Side-chain swaps in a nanobody against a RusA family endodeoxyribonuclease

The target was a RusA family crossover junction endodeoxyribonuclease from Nocardiaceae.

Target sequence, possibly a single domain: MTRSGTTYTLDIPHERPPMTANDQRRATWPQVRVAKSRTASDVAWMARQAKLQPIPGPVRVTVTWWAPNARRRDPDCLGPWCKAALDALVSCGVLVDDSSRFVLSVTQEIRLDRENPRITITLEPEEGDHA

Starting nanobody and first template, numbered sequentially along the chain: QVQLQESGGGLVQAGGSLRLSCAASEHTSSEPIGGWFRQAPGKEREFVAAIRVDDGGTYYADSVKGRFTISRDNAKRTQYLQMSSLKPEDTAVYYCAALYLYDPQSPRRYAFYWGQGTQVTVSS

Predicted starting complex, target first:
């Protein structure tokens, strides 16, 4: 039996990620921990604020940074952000775990939104075949 | 663990002001975000405002922006909601809320804690 799931989107009020991949390579461990904690706690709070329900099956994840300017950026700059966000979604019970069985893909995108810069997480539940 | 106690609710005329307080029973370094939700009769509980402990950043529901201000005194472990220009549609039970990290050493589990609620009634 095949069924389409509802797509869920969380808006996280991060005009920019607290720490990019470049930043992380040069940061101290306390700085890395603070940045990860900031992302994780904001994601967990926004999931509860949006009343996001547990998703029992696998998902495809898209993380989009709606950047405030057209400055040049590496396409993988969101790596630390994405990891912290997925960990938070598992920790707050939205995702079962972040293994490849439950997170089928993570797509990172950068787009421009000068008026409302933010980072969004889109969760697309996958139709189960027989798992 | 964390117990949250609201105070400051009551009856107020439209256009008036109230200040809600919420004190945490004990300090915890695992409380990264606190905030307020409200529930009007017959409606679902809705977000009002939040404040991050680490940098004091604030977030507001659109319906209260410009009228409500959230703040926090970390030394007293108390957060406040200053409500101004109150309208009858602000009538609700207001709940203090906090995000808490259950055990920073374990698998990163977050939990929401709620206060008992305080009634705010705005008469026309």
């Amino acid at each position: 039996m095949t069924r389409s799931g509802t797509t869920y989107t969380l808006d996280i009020p991060h005009e920019r990620p607290p720490m990019t991949a470049n930043d992380q390579r040069r940061a101290t461990w306390p700085q890395v921990r603070v940045a990860k904690s900031r992302t994780a706690s904001d994601v967990a709070w926004m999931a509860r604020q949006a009343k996001l329900q547990p998703i029992p099956g696998p998902v495809r994840v898209t993380v989009t940074w709606w950047a405030p300017n057209a400055r040049r950026r590496d396409p993988d700059c969101l790596g630390p952000w994405c990891k912290a966000a997925l960990d938070a979604l598992v920790s707050c019970g939205v995702l079962v775990d972040d293994s490849s069985r439950f997170v089928l893909s993570v797509t990172q995108e950068i787009r421009l939104d000068r008026e409302n810069p933010r980072i969004t997480i889109t969760l697309e539940p996958e139709e189960g075949d027989h798992a | 663990q964390v117990q949250l106690q609201e105070s400051g609710g009551g009856l107020v005329q439209a256009g008036g002001s109230l200040r809600l307080s919420c004190a945490a029973s004990e300090h915890t370094s695992s409380e990264p975000i606190g905030g307020w939700f409200r529930q009007a009769p017959g409606k679902e509980r809705e977000f009002v405002a939040a404040i991050r402990v680490d940098d004091g950043g604030t977030y507001y529901a659109d319906s209260v922006k410009g009228r409500f201000t959230i703040s926090r005194d970390n030394a007293k472990r108390t957060q406040y909601l200053q409500m101004s220009s109150l309208k009858p549609e602000d009538t609700a039970v207001y709940y203090c809320a906090a995000l808490y990290l259950y055990d920073p050493q374990s698998p990163r589990r977050y939990a929401f804690y709620w206060g008992q609620g305080t009634q705010v009634t705005v008469s026309s």

All structures and effects described here are computed predictions, and real binding may differ.

1. The interaction made by the G35Y, R52H, D55E, A98L variant was predicted to be far weaker than the template's, and no reliable complex emerged. In the template's CDR2, R52 formed a salt bridge with target D42, and D55 formed one with target R38. Histidine, shorter and usually neutral, would poorly replace that arginine. Binder G35 and A98 lay just beside target W45, where larger side chains may not have fitted.

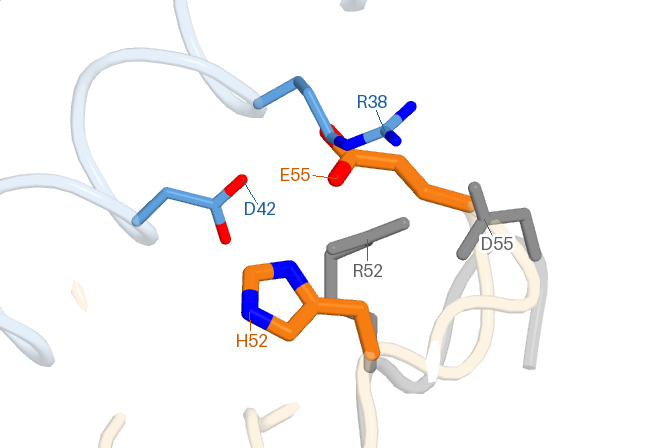
R52H and D55E laid onto the template's pose near target R38 and D42, with old side chains gray, new ones orange and target residues blue. The close-ups each come from a single predicted structure, whose polar contacts are dashed; the text counts only contacts that most of the models share.

2. With G34A, predicted affinity stayed about level, and the template was kept. This CDR1 position only brushed target W45, whether it held glycine or alanine. The added methyl group apparently fitted without contributing useful packing.

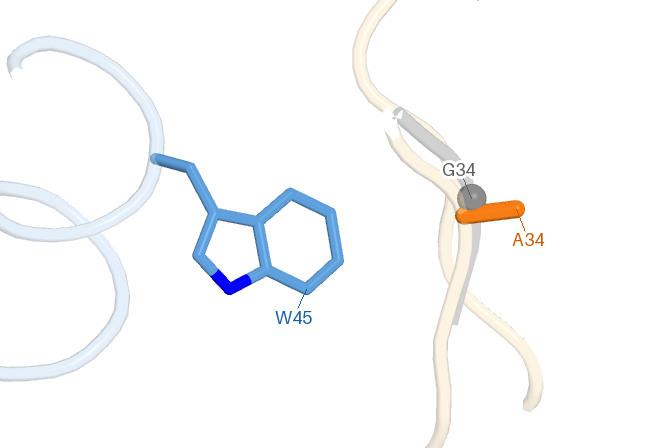
G34A beside target W45.

3. I33V, D54G, P107H and Y110D versus the template: far weaker in prediction, with no dependable pose. Binder I33 had packed against target S41, D42 and W45, while Y110 in CDR3 covered target A40, S41, A44 and S91. Valine offered less surface, and aspartate put a charge in place of a broad ring. Either could have loosened the fit. Binder D54 and P107 had made only marginal contacts.

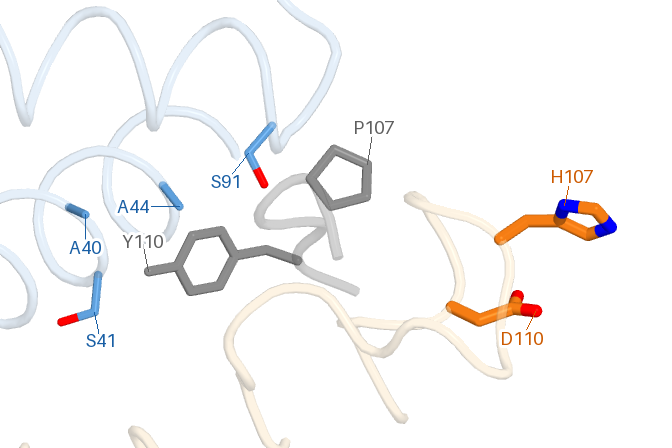
Y110D and P107H laid onto the template's pose, with target A40, S41, A44 and S91.

4. The modelled interaction of the I33D, G35P, D55E variant lost much of the template's strength, and its placement was uncertain. Aspartate at binder position 33 would bring a negative charge to a site that touched target D42 and the W45 ring. Proline at 35 could also have distorted the backbone. D55E preserved the charge facing target R38, but its own effect could not be separated.

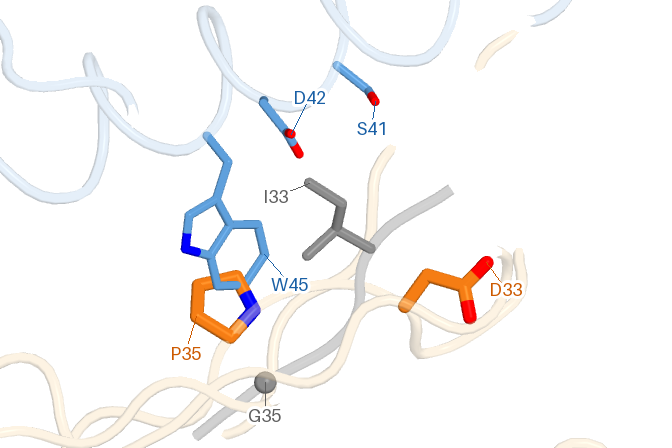
I33D and G35P laid onto the template's pose, with target S41, D42 and W45.

5. With Y59G, R109D and Y110Q, predicted affinity fell steeply, leaving no trustworthy complex. Binder Y59 had rested on target P13 and M46, and both R109 and Y110 had made backbone hydrogen bonds with target S91. Removing two aromatic rings probably cost packing in CDR2 and CDR3 at once, while the charge reversal may have disturbed the latter loop.

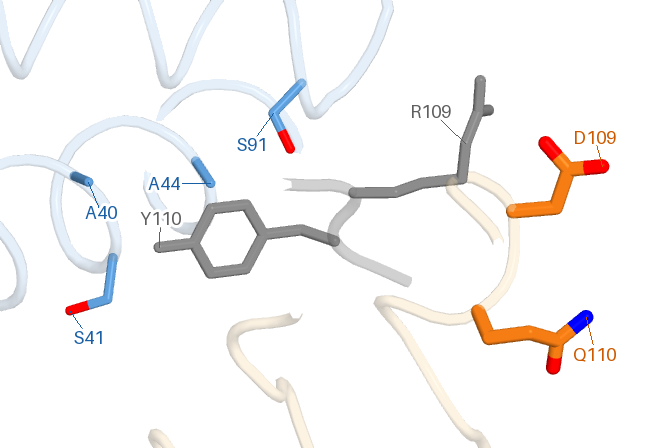
Y110Q and R109D laid onto the template's pose, with target A40, S41, A44 and S91.

6. L99N, P107F and Y110W versus the template: expected to bind far more weakly, with no convincing pose. L99 in CDR3 had packed against target S41, A44 and W45, a largely nonpolar patch ill suited to asparagine's amide. Tryptophan kept binder position 110 aromatic but may have been too bulky, and phenylalanine removed proline's restraint on the loop.

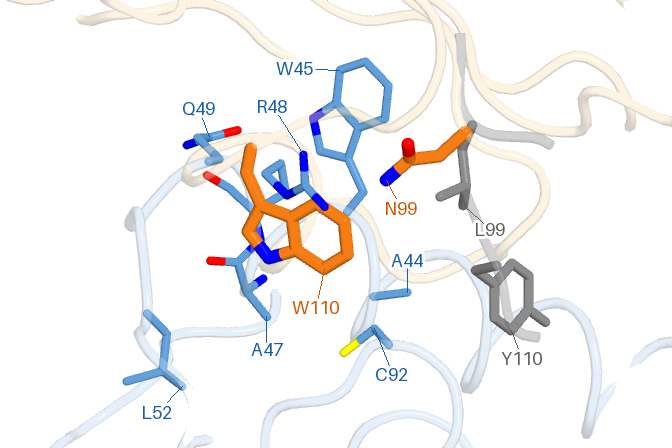
Y110W and L99N laid onto the template's pose, with target residues including A44, W45 and R48.

7. The interaction made by the P32A, Y102E, A111N variant was predicted to gain strength, and this design became the template. In CDR1, P32 had packed on target S41, which alanine only grazed. CDR3 positions 102 and 111 had no persistent target contact before or after. These contacts did not explain the gain, although a change in loop shape was one possibility.

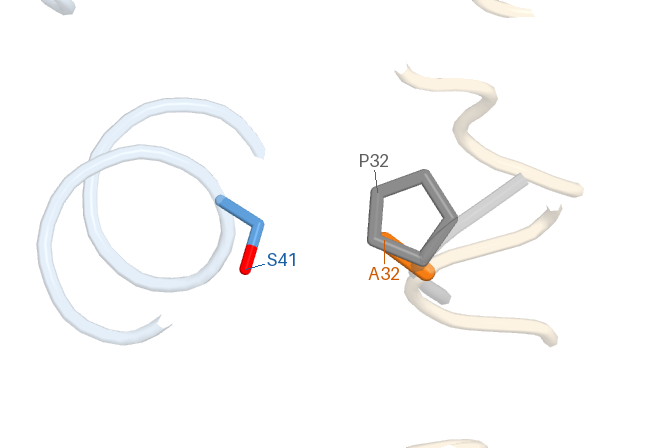
P32A beside target S41.

8. With Y59I, R108Q and Y110N, computed affinity dropped sharply, and no reliable pose remained. In the new template, binder R108 formed a salt bridge with target D87, which neutral glutamine could not reproduce. Binder Y110 lay across target A40, S41, A44, A88 and S91 and hydrogen-bonded to the S41 backbone. Asparagine was probably too short to do both, and isoleucine also removed the binder ring resting on target P13.

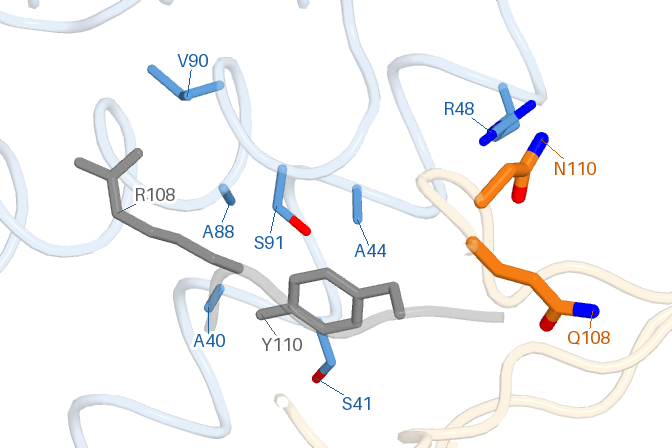
Y110N and R108Q laid onto the template's pose, with target residues including A40, S41, A44, A88 and S91.

9. G35K, A97V, Q105W and F112W versus the template: far weaker as modelled, with no settled placement. Every swap added bulk. Binder G35 and A97 bordered target W45, F112 packed on target W45 and R48, and Q105 touched target W29. Crowding around W45 was a plausible cause, particularly with a long, charged lysine replacing glycine.

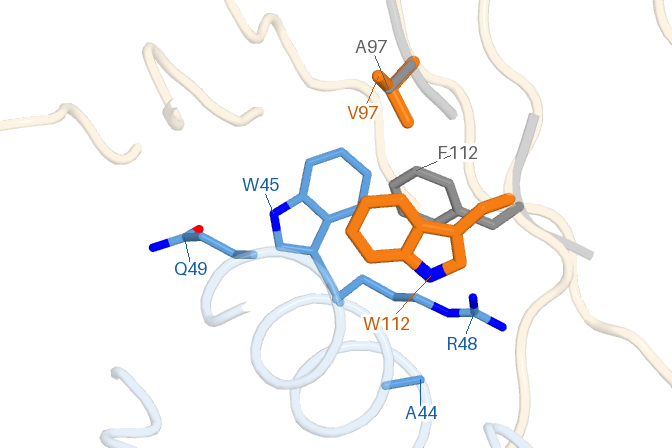
F112W and A97V laid onto the template's pose, with target A44, W45, R48 and Q49.

10. The interaction made by the R108E variant was predicted to be stronger, and the swap was carried forward. The CDR3 arginine had paired with target D87 and made a backbone hydrogen bond to target S91. Glutamate instead formed a salt bridge with target K36 and packed on target A40 and D87, despite sharing the latter's charge. Binder Y110 also gained hydrogen bonds to the side chain and backbone of target S37. The loop seemed to have found new partners that outweighed the lost bridge and the nearby like charge.

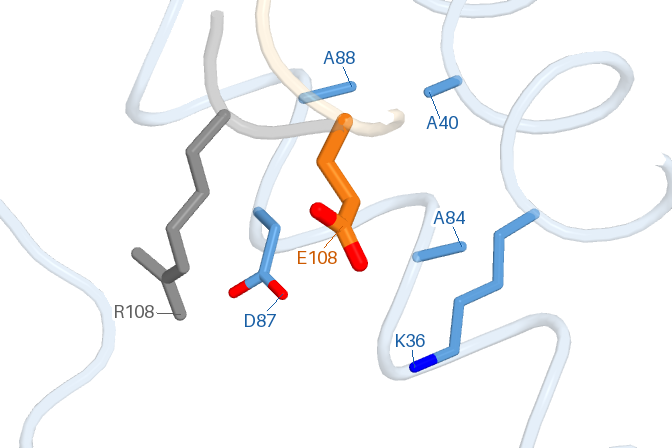
R108E, with the old binder laid onto the new pose, near target K36, A40, A84, D87 and A88.

11. With E31L, G34A, V53I and G57I, predicted affinity rose, and all four swaps entered the template. Binder positions 31, 53 and 57 made no lasting target contact in either form, and 34 still only brushed target W45. The unchanged binder A97, however, now packed on that tryptophan. The swaps may have adjusted how the nanobody sat against it, but none could be credited individually, and G34A alone had made little difference earlier.

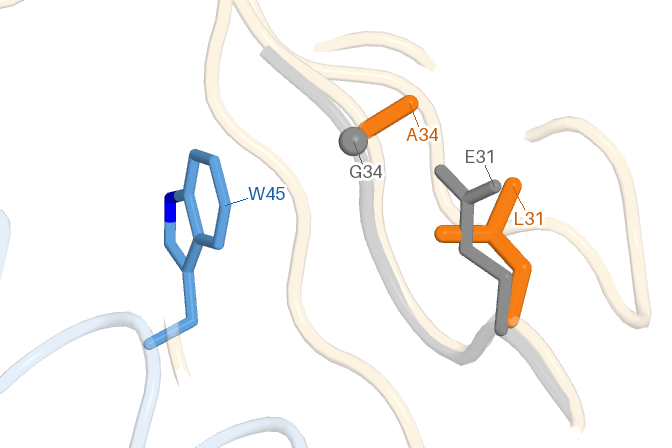
G34A and E31L, with target W45.

12. T28S, S30I and A32S versus the template: weaker in prediction, and not retained. CDR1 positions 28 and 30 had no stable target contact, and serine at 32 grazed target S41 as alanine had. Over in CDR3, P107 lost its packing on target R33. This suggested an indirect effect, which the local contacts did not explain.

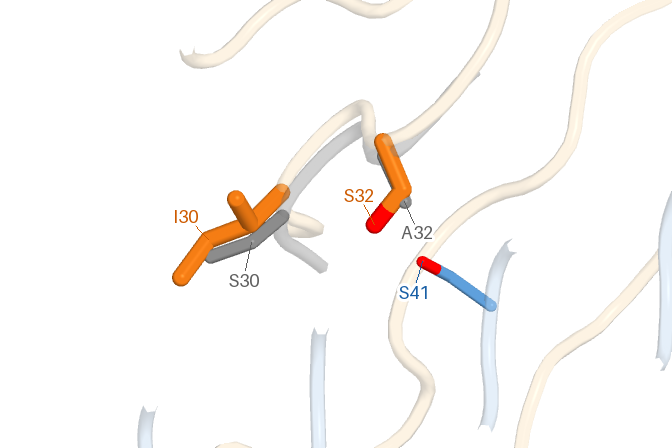
A32S and S30I, with target S41.

13. The predicted interaction of the A34G, G35K, F112G variant fell far below the template's and had no credible pose. Earlier templates had tolerated glycine at binder position 34, making the other swaps likelier causes. F112G removed the ring that packed on target W45 and R48, while G35K again placed a long, charged side chain at the edge of target W45.

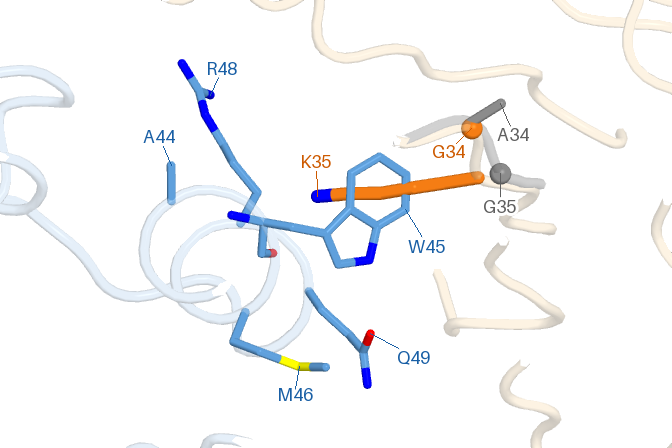
G35K and A34G laid onto the template's pose, with target residues including W45, R48 and Q49.

14. With A50Y, predicted affinity went down, and the template stood. This CDR2 alanine had packed only on target W45. Tyrosine also reached target P13 and M46 and hydrogen-bonded to target D42, and binder I33, D55 and Y59 gained contacts. Yet binder R45 lost its backbone hydrogen bond to target K51, and binder Y110 lost its bond to the backbone of target S37. The large ring probably shifted the nanobody, enriching one patch at the expense of others.

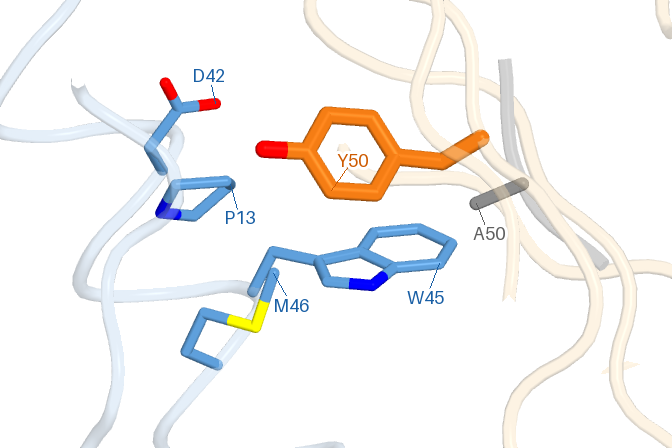
A50Y among target P13, D42, W45 and M46.

15. T28S versus the template: about equivalent in predicted binding, and not adopted. Neither side chain at this CDR1 position engaged the target steadily. Binder E108 no longer lay close to the like charge of target D87, without evident benefit. The result pointed to S30I, A32S or the combination as the source of the loss in trial 12.

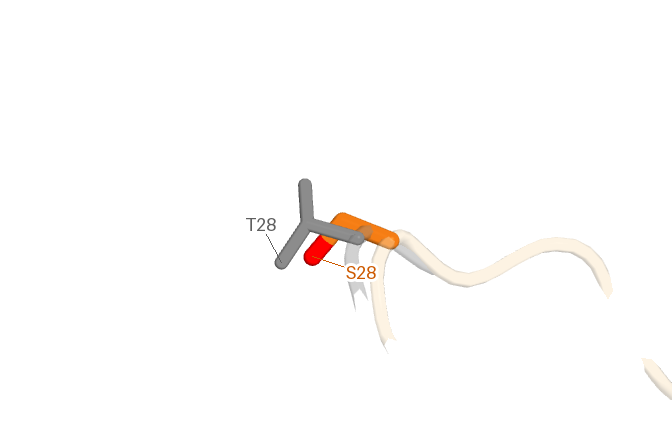
T28S, with no target residue close enough to be drawn.

16. The interaction made by the A50V, R52Q, L99M, Y110T variant was predicted to weaken greatly, with no dependable complex. Glutamine could not preserve the salt bridge from binder R52 to target D42. Threonine retained a hydroxyl but probably lacked the reach of binder Y110, which bonded to target S37 while packing on target A40 and S41. The other two swaps reshaped nonpolar contacts with target W45.

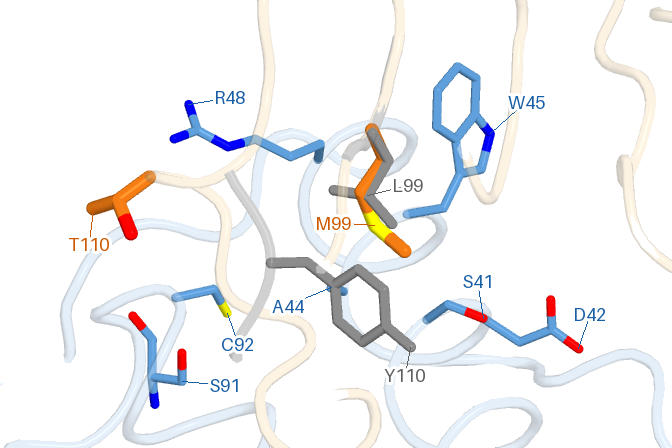
Y110T and L99M laid onto the template's pose, with target residues including S41, A44, W45 and S91.

17. With R52M, L99R, R109K and F112H, expected affinity plunged, and no reliable pose was found. Methionine removed the binder charge paired with target D42, while arginine introduced one against target A44 and W45. Histidine offered target W45 and R48 a smaller, more polar ring. R109K, at a contact with target S91, was the most conservative swap, but the individual effects remained unresolved.

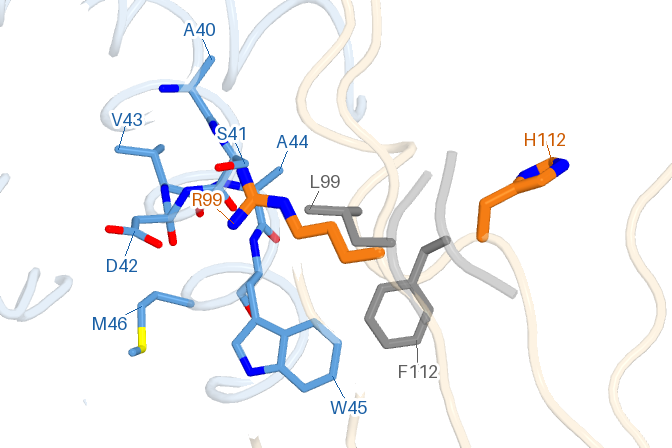
L99R and F112H laid onto the template's pose, with target residues including S41, A44 and W45.

The best design was the template from trial 11, carrying E31L, P32A, G34A, V53I, G57I, Y102E, R108E and A111N. It had a confidently modelled interface and was predicted to bind far better than the starting nanobody.

Final sequence: QVQLQESGGGLVQAGGSLRLSCAASEHTSSLAIAGWFRQAPGKEREFVAAIRIDDGITYYADSVKGRFTISRDNAKRTQYLQMSSLKPEDTAVYYCAALYLEDPQSPERYNFYWGQGTQVTVSS

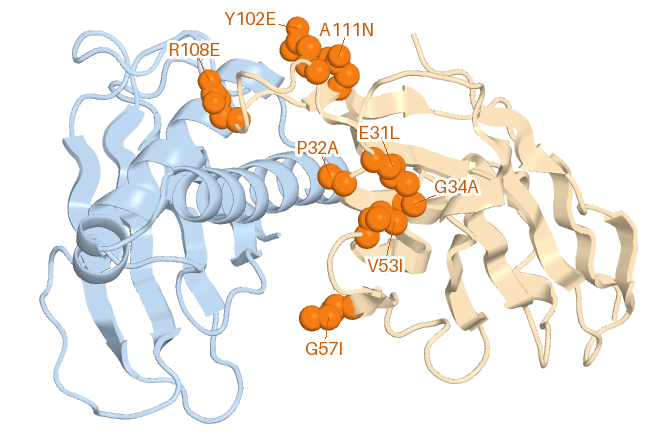
The whole final complex, with the target pale blue, the binder pale orange and side chains that differ from the start as orange spheres.

The predictions favored a close nonpolar fit around the target helix bearing W45. Binder I33, F37, L99 and F112 supplied aliphatic and aromatic surface there, while small alanines at 50 and 97 completed the packing and glycine at 35 left room. Around this core, the models paired binder R52 with target D42, the acidic D54 and D55 with target R38, and framework E44 with target K51. Binder Y59 rested on target P13.

In CDR3, the predictions favored tyrosine at 110, with its ring on target A40 and S41 and hydrogen bonds to target S37, alongside P107 packed on target R33, K36 and S37. Glutamate was preferred to arginine at binder position 108, although its salt bridge with target K36 did not persist in the final model.

The predictions argued against tyrosine at binder position 50, despite its extra contacts. They also disfavored crowding position 35, putting polar or charged groups at 33 and 99, and replacing R52, Y110 or F112. Those last warnings were less certain, because each rested on trials in which several swaps were made together.